# Side-chain swaps in a minibinder for a Paramecium SCP domain

The target is an SCP domain-containing protein from Paramecium.

Target sequence: MIVVILSFTILNLSSQVSAQPQESNCNIISKSLNSKQASQFEYNLNAIRNQVAMGRRANHKGQIQPASDMHIATWSQELAKLAQKCSETCPEHPLYCRHYKAQQGFLIHKQLVHTDKWNIDPDLILNEWMQSKQSSQQLLQSMLFQIGCGKAMSSNLGEYVVYVVCYFDYPNKQEPYRPSSSLNVANSCRLGRSSSYTALCTSPYQKEQGVMQLTRRHREIVSK

Starting minibinder: MNLSKEQQIEVLKALLREIYGADNAPPSVYDTEGEYIAVDDATDEQLRKLIVIAQDVVARLRRQ

Co-folded model of the target and the binder:
């Protein structure tokens, strides 16, 4: 009988003996970032990375430590579409998002709000992420070249929860960037220094908005 | 449950294979505090918390 078979598999046995499964009511009532909010995520992330790299903002350890290899991040519509799908699952962890790849980075913002008219502020979210070691370490990954974010709001029993998910093309490694003296800021840029930010390196995705947005070298660095 | 650490690692690996597909289970994941860890090196606490999450994910997938 089907009941006997299901009762004796390891995964089915885990379901039967584990803690009570959490009931998830994920009723999405609004979604998506507008183009201004997407631009604000990209711009404010680079502003933070530039400030840390030039030694004008404390890093993930609370230290003033300039960087020699911090790269500019650019918006990826592909990452944004995946992050949007993830946000619509009411995620507590990236494992809830089937399109998440373990070699990429992520950050999740979850906020209970009192109105369905709440609108996010990307600068506030990024600065809140800068307040903890693990989330700021993700934002400061020097080899991060791309960001894409999505937003969803759920409603359950008169409560509203906002989920913002950002995906990054580099995972959250312990040593996020190459430290330098203030004299060596951006001195380890493989593709040269950015013209837009004094302390950042040009990335493969920023080069002149050409058809060569993805290079062989980026593929080697990210996919290894 | 009084699974050994090695048994918990194998349970988590099995759950990850179901989530990602048999040949695509990642060797490293984020823990519940946002630390990127190798599954083989996870502590007992990390494993117990991740197994709970992975079980819930599998349950959601099976309901679809």
């Amino acid at each position: 009988m089907i009941v006997v078979i299901l009762s004796f598999t390891i995964l089915n046995l885990s379901s039967q003996v584990s803690a009570q499964p959490q009931e998830s009511n994920c009723n999405i009532i609004s979604k998506s970032l507008n183009s201004k909010q997407a631009s604000q995520f990209e711009y404010n992330l680079n502003a933070i990375r530039n400030q840390v790299a030039m030694g004008r903002r404390a890093n993930h350890k609370g230290q003033i430590q300039p960087a020699s290899d911090m790269h500019i991040a650019t918006w990826s519509q592909e990452l944004a579409k995946l992050a949007q799908k993830c946000s619509e699952t009411c995620p507590e962890h990236p494992l809830y998002c089937r399109h998440y790849k373990a070699q990429q980075g992520f950050l999740i913002h979850k906020q209970l709000v009192h109105t369905d008219k709440w609108n996010i502020d990307p600068d506030l979210i990024l600065n809140e992420w800068m307040q903890s070691k693990q989330s700021s370490q993700q934002l400061l990954q020097s080899m991060l070249f791309q960001i894409g974010c999505g937003k969803a709001m759920s409603s359950n029993l008169g409560e509203y929860v906002v989920y913002v998910v950002c995906y990054f093309d580099y995972p959250n490694k312990q040593e996020p960037y190459r430290p330098s003296s203030s004299l060596n800021v951006a001195n380890s840029c493989r593709l040269g220094r950015s013209s837009s930010y004094t302390a950042l390196c040009t990335s493969p995705y920023q080069k002149e908005q050409g058809v060569m947005q993805l290079t062989r070298r980026h593929r080697e660095i990210v996919s290894k | 449950m009084n699974l050994s650490k090695e048994q918990q690692i194998e349970v988590l690996k099995a759950l990850l294979r179901e989530i990602y597909g048999a040949d695509n289970a990642p060797p490293s994941v984020y823990d519940t505090e946002g630390e990127y860890i190798a599954v083989d090196d996870a502590t007992d606490e990390q494993l117990r918390k991740l197994i709970v999450i992975a079980q819930d994910v599998v349950a959601r997938l099976r309901r679809q």

All structures and effects described here come from computation, and none has been measured in an experiment.

## The first strand and its neighbors

The first design, D31S, is computed to be favorable. In the binder's first strand, D31 made a backbone hydrogen bond to target H93, which S31 only grazes, while binder E35 gains contact with target Q134. A smaller, uncharged side chain may let the strand settle better, though the contacts do not establish this. S31 is carried into the parent, the best design so far.

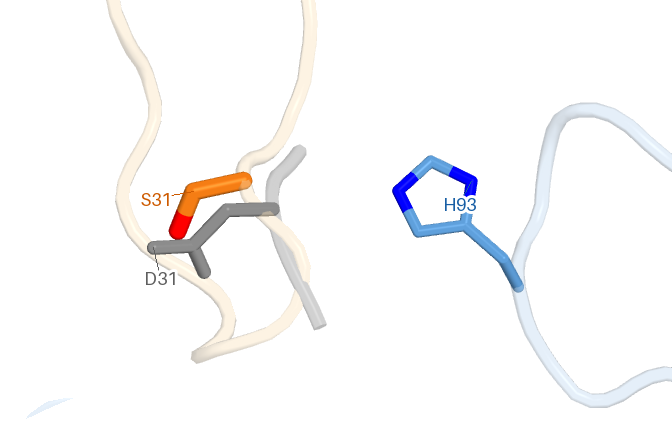
D31S beside target H93, with the old side chain in gray, the new one in orange and the target in blue. Dashes in these pictures mark polar contacts in a single prediction; a bond that most other predictions lack is treated as absent in the text.

I19Y/S28F/Y30V is computed to be strongly unfavorable, and the binder can no longer be placed reliably. Binder I19 and S28 only skirted the target, but Y30 lay against target P94, Y100, F106 and N172 and hydrogen-bonded to the backbone of Q104 and N172. Valine has neither the ring nor the hydroxyl for that job, making it the likeliest culprit, although the two new aromatics could also crowd the interface.

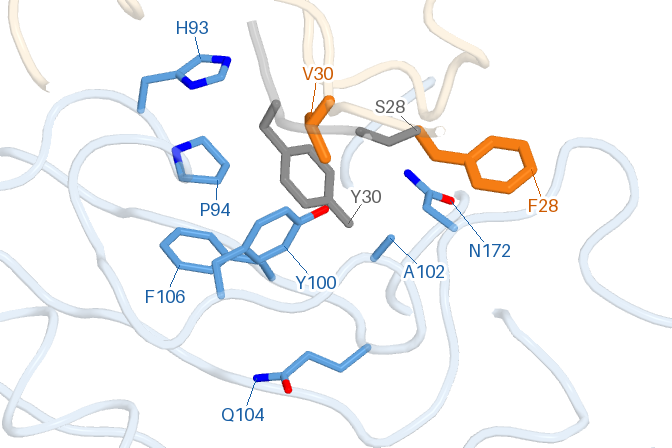
Y30V and S28F near target H93, Y100, A102, F106 and N172.

## Helix contacts around target H93, L95 and Y96

For S31H/L50F/I53N, the computed effect is very unfavorable, with no dependable binding position. Binder I53, in the second helix, rested against target H93, L95 and Y96, a largely nonpolar patch that asparagine would suit poorly. Binder positions 31 and 50, previously at the fringe of that patch, also gain rings, so the cause cannot be isolated.

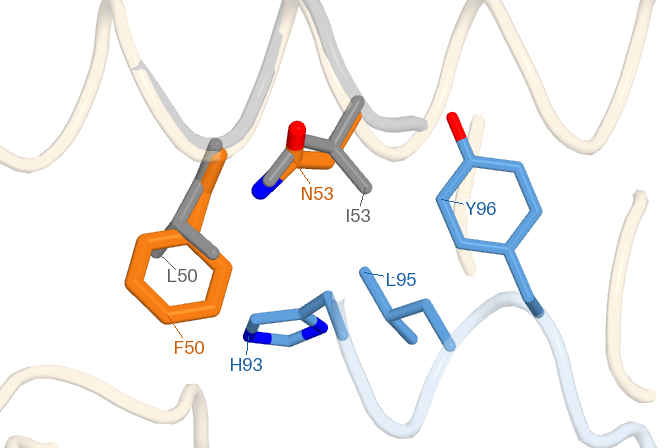
I53N and L50F, laid onto the parent's pose, with target H93, L95 and Y96.

A54M alone is computed to be highly unfavorable. Binder A54 just brushed target L95, and with methionine the prediction finds no convincing complex. The space probably has room for only a small side chain: light contact does not mean that a position can be enlarged.

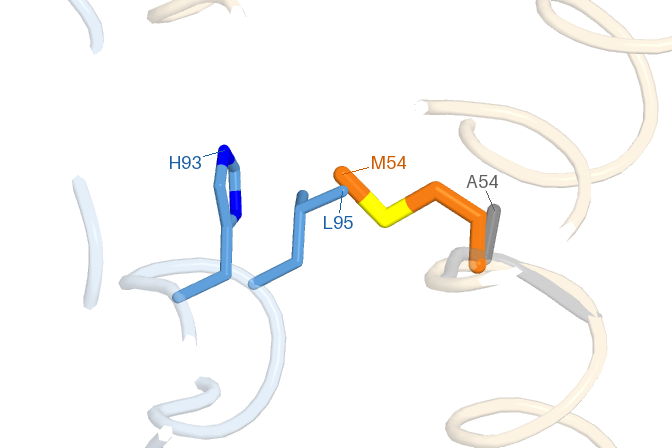
A54M, laid onto the parent's pose, beside target H93 and L95.

Computation finds S31W/Y36V/R60F strongly unfavorable, leaving the binder's placement uncertain. Binder Y36, in the second strand, had hydrogen-bonded to the backbone of target A102 and touched P171 and N172, while binder R60 lay along target Y96. The swaps remove both side chains and put a bulky tryptophan where serine skimmed target H93. Any of these could contribute.

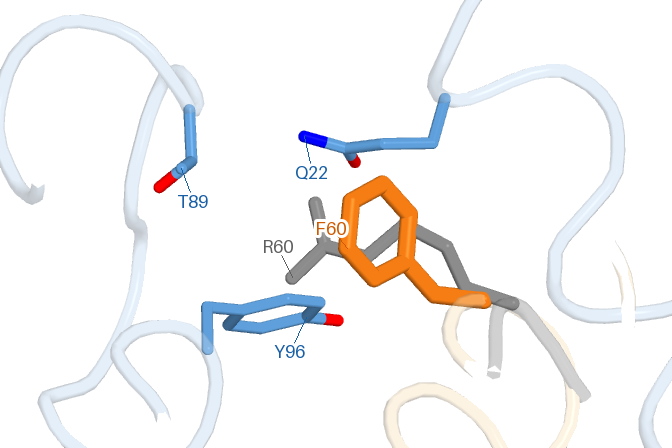
R60F, laid onto the parent's pose, with target Q22, T89 and Y96.

I19L/L50V/R62E is computed to be unfavorable by a wide margin. Binder L19 reaches target Y100, V50 stays marginal at target L95, and E62 loses the arginine's faint contact with target N12. The binder shifts and picks up interactions with target Q134, I108 and L107, but its Y30 loses both Y100 and N172. The new contacts seem to be poor compensation for displacing that tyrosine.

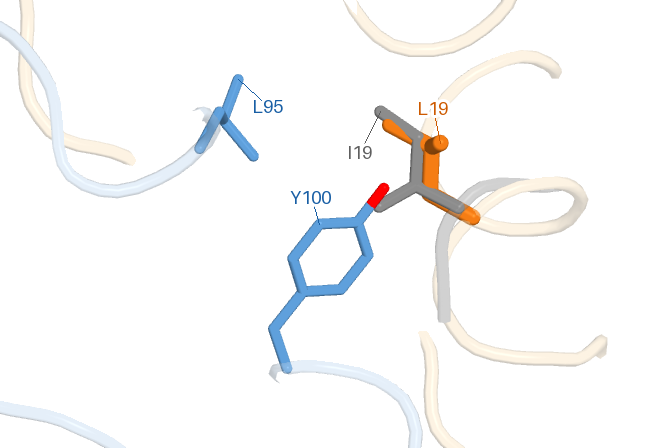
I19L with target L95 and Y100, the old binder laid onto the new pose.

## Around target Y100 and A102

The design Y20F/S28D/Y36L is computed to be favorable. Binder F20, in the first helix, keeps the tyrosine's contact with target L95 and adds Y100. Binder D28 makes a backbone hydrogen bond to Y100, where serine had only grazed target A102, and binder P26 also settles against Y100. Meanwhile, binder L36 gives up the hydrogen bond to A102 and touches the target only lightly. Closer engagement of Y100 plausibly outweighs that loss, but no single swap can be credited. All three pass into the new parent.

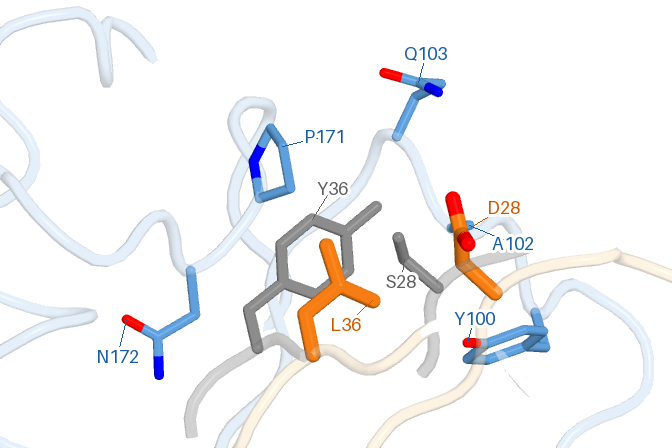
Y36L and S28D near target Y100, A102, P171 and N172.

## The rim and the second helix

N24D is computed to be neutral. Neither residue in this binder loop has a lasting target contact, so the added charge has no evident partner. The binder moves, without benefit, and the parent is retained.

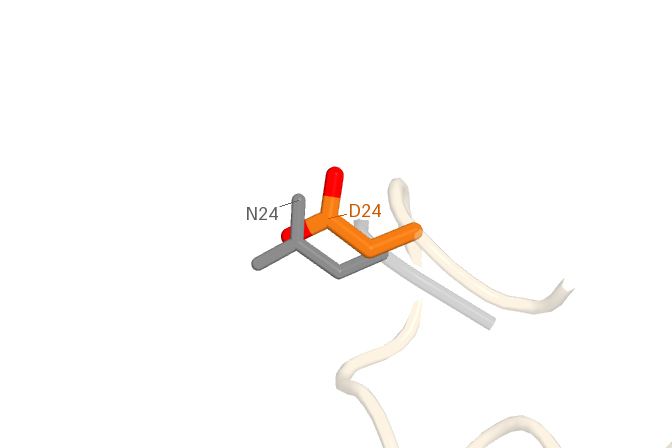
N24D, with no target residue close enough to be drawn.

Q55F likewise makes little computed difference. Glutamine at this position in the binder's second helix had no stable contact, and phenylalanine merely brushes target I10, apparently too lightly to matter.

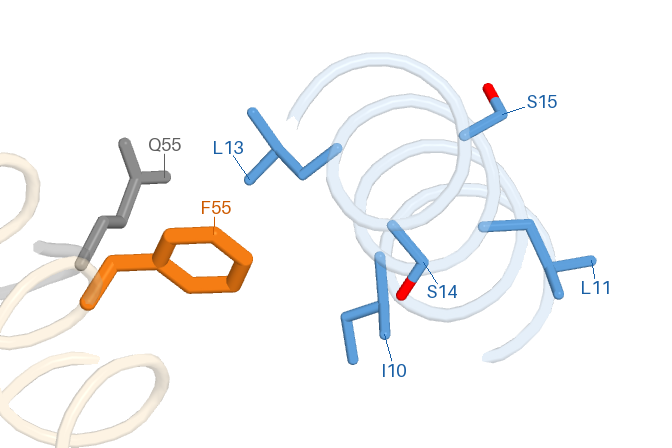
Q55F near target I10, L11 and L13.

With I53V, the computed effect is neutral. Binder V53 preserves the isoleucine's contacts with target H93 and L95, suggesting that a shorter side chain with the same branching is sufficient. The parent keeps I53.

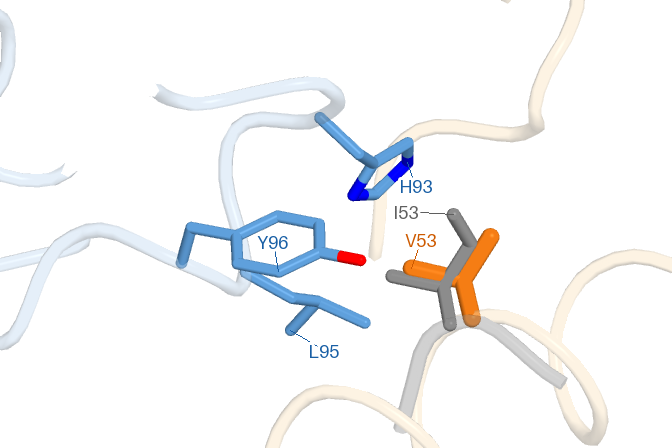
I53V with target H93, L95 and Y96.

N2E/E33D/K49E is computed to be neither favorable nor unfavorable. Binder positions 2 and 49 lack steady target contacts before and after, and D33 grazes target Q134 as E33 did. Extra negative charge at these outlying sites appears to count for little.

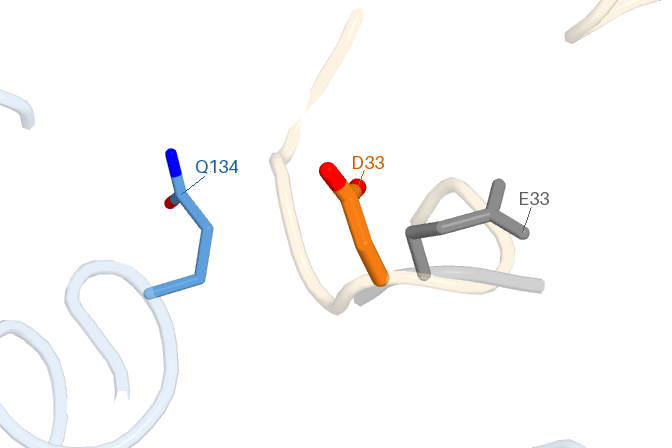
E33D beside target Q134.

I53M, in turn, is computed to be sharply unfavorable. Binder M53 touches target H93 and Y96 but no longer L95. Binder L16 also loses L95, P26 leaves target Y100, and G34 loses its backbone hydrogen bond to target N172. Binder S31 gains a backbone hydrogen bond to H93, which does not offset the damage. A long, unbranched side chain probably changes how the helix sits, so being hydrophobic is not enough here.

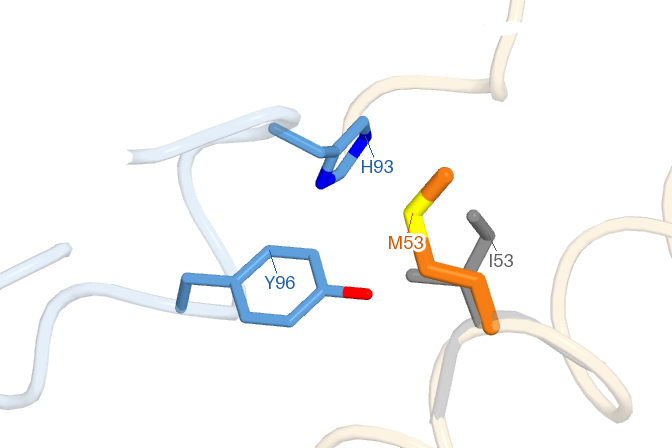
I53M with target H93 and Y96, the old binder laid onto the new pose.

## The loop edge at target R98

F20Y/D28S/L61P is computed to be unfavorable. Binder Y20 trades target Y100 for R98, S28 lacks the backbone hydrogen bond to Y100, and P26 loses that ring too. Binder position 61 moves from grazing R98 to touching target Q22. In the shifted complex, binder I19 and V57 meet R98, but binder R62 brings a like charge close to it. The weaker hold on Y100, charge repulsion and a proline in a helix are all possible causes.

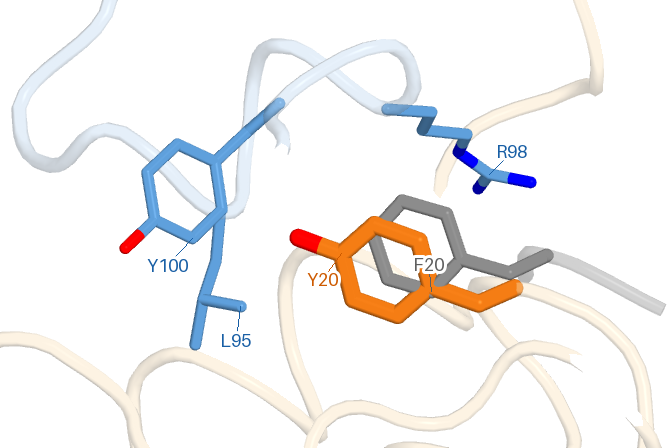
F20Y with target L95, R98 and Y100.

The computed effect of T32A/I53L/L61E is also unfavorable. Binder E61 forms a salt bridge with target R98, and binder S31 and E35 gain hydrogen bonds to target H93 and Q174, respectively. Binder A32 remains marginal at H93. However, binder L53 loses target L95, and the P26 contact with Y100 and the G34 bond to N172 disappear. The resemblance to I53M points to position 53, though the swaps were not tested separately.

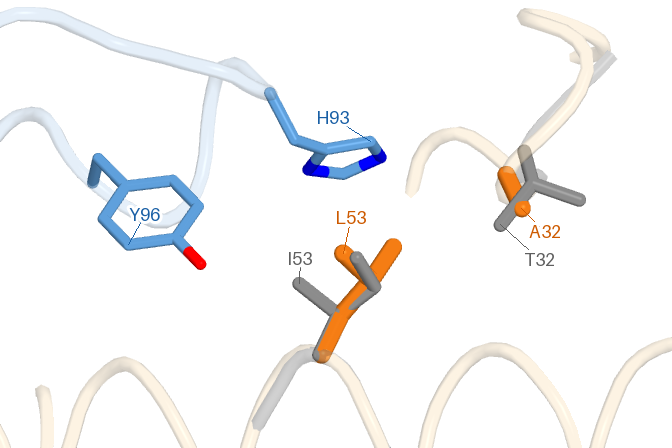
I53L and T32A with target H93 and Y96, the old binder laid onto the new pose.

## The flanks of both helices

Q55M leaves the computed result essentially unchanged. Binder M55 rests against target L13, a contact glutamine lacked. As with phenylalanine, reaching toward the target's hydrophobic N-terminal stretch brings no clear gain, and Q55 stays.

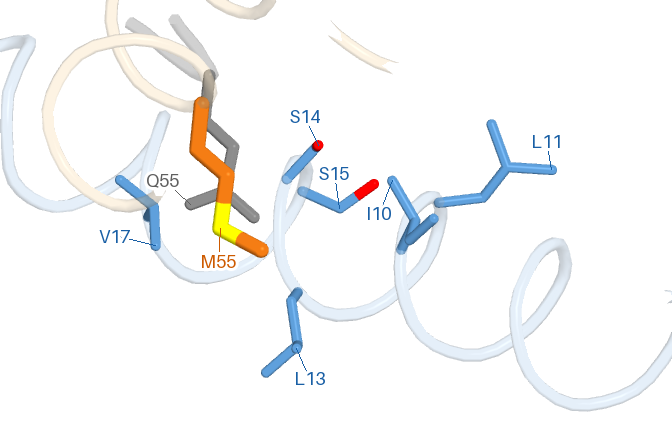
Q55M near target I10, L13 and V17.

The single swap L16E is computed to be severely unfavorable. Binder L16, in the first helix, lay against target L95, and with glutamate no trustworthy complex emerges. Burying a charge against a leucine is the likely cost.

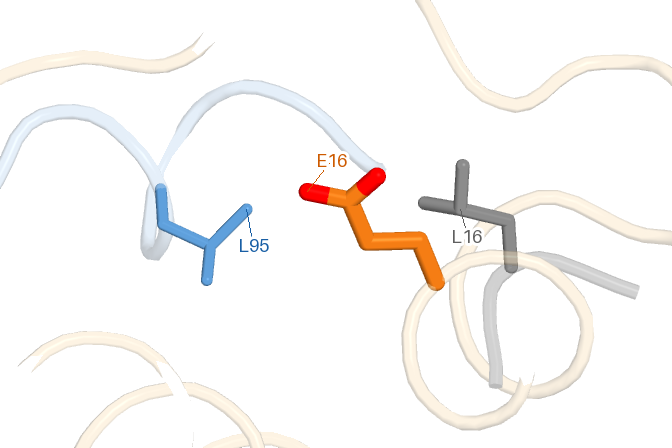
L16E beside target L95.

F20Y by itself is computed to be neutral, and the parent stands. Binder Y20 keeps target L95, while the binder shifts and both position 20 and P26 lose target Y100. Those contacts therefore appear dispensable. The gain from Y20F/S28D/Y36L more likely involves D28 or L36, and the penalty of F20Y/D28S/L61P its other two swaps.

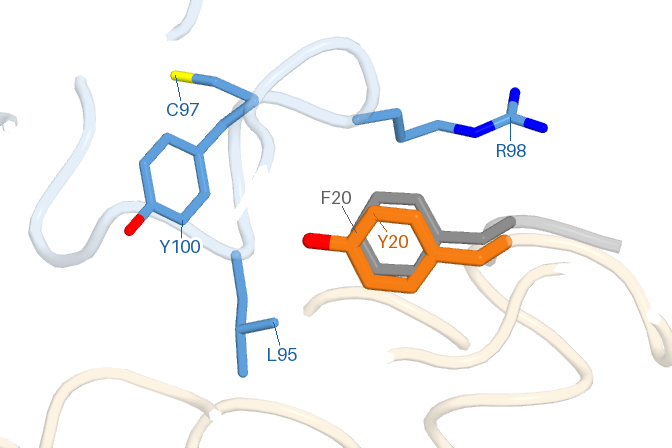
F20Y with target L95, C97, R98 and Y100.

## The interface as a whole

The best design combines D31S with Y20F/S28D/Y36L. It is computed to be far more favorable than the start, and its interface is predicted with confidence.

Final minibinder: MNLSKEQQIEVLKALLREIFGADNAPPDVYSTEGELIAVDDATDEQLRKLIVIAQDVVARLRRQ

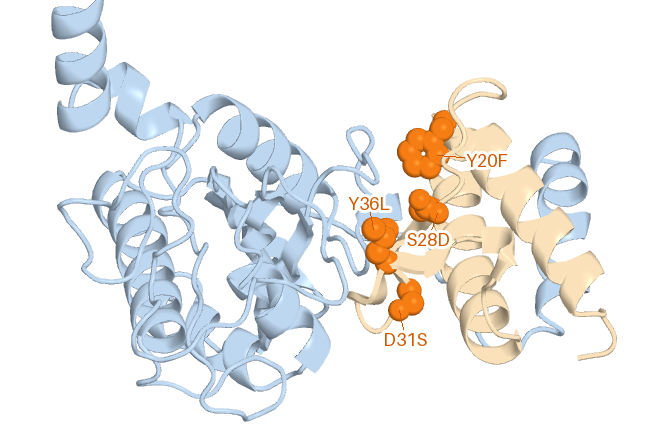
The final complex, with the target in pale blue, the binder in pale orange and the changed side chains as orange spheres.

The predictions favor a closely fitted nonpolar surface around target L95, supplied by binder L16, F20, I53 and V57. Position 20 accepts phenylalanine or tyrosine, position 53 prefers a side chain branched at its beta carbon (isoleucine or valine), and position 54 appears to need a small one. Next door, target Y96 is held by binder D56, V57 and R60, with R60 also hydrogen-bonding to the backbone of target T89.

On the strands, they favor keeping binder Y30, whose ring contacts target Y100, F106 and N172 and whose hydroxyl can serve as a hydrogen-bond partner. Backbone hydrogen bonds from binder D28 to Y100 and from G34 to N172 support it. Serine is preferred over aspartate at binder position 31, and D28 and L36 are supported as part of a combination.

They disfavor a negative charge at binder position 16, methionine at 53 or 54, and combinations that dislodge Y30. Swaps at outlying binder positions 2, 24, 33, 49 and 55 offer little, and a new salt bridge or hydrogen bond is not predicted to rescue a design that loosens its fit at target L95 and N172.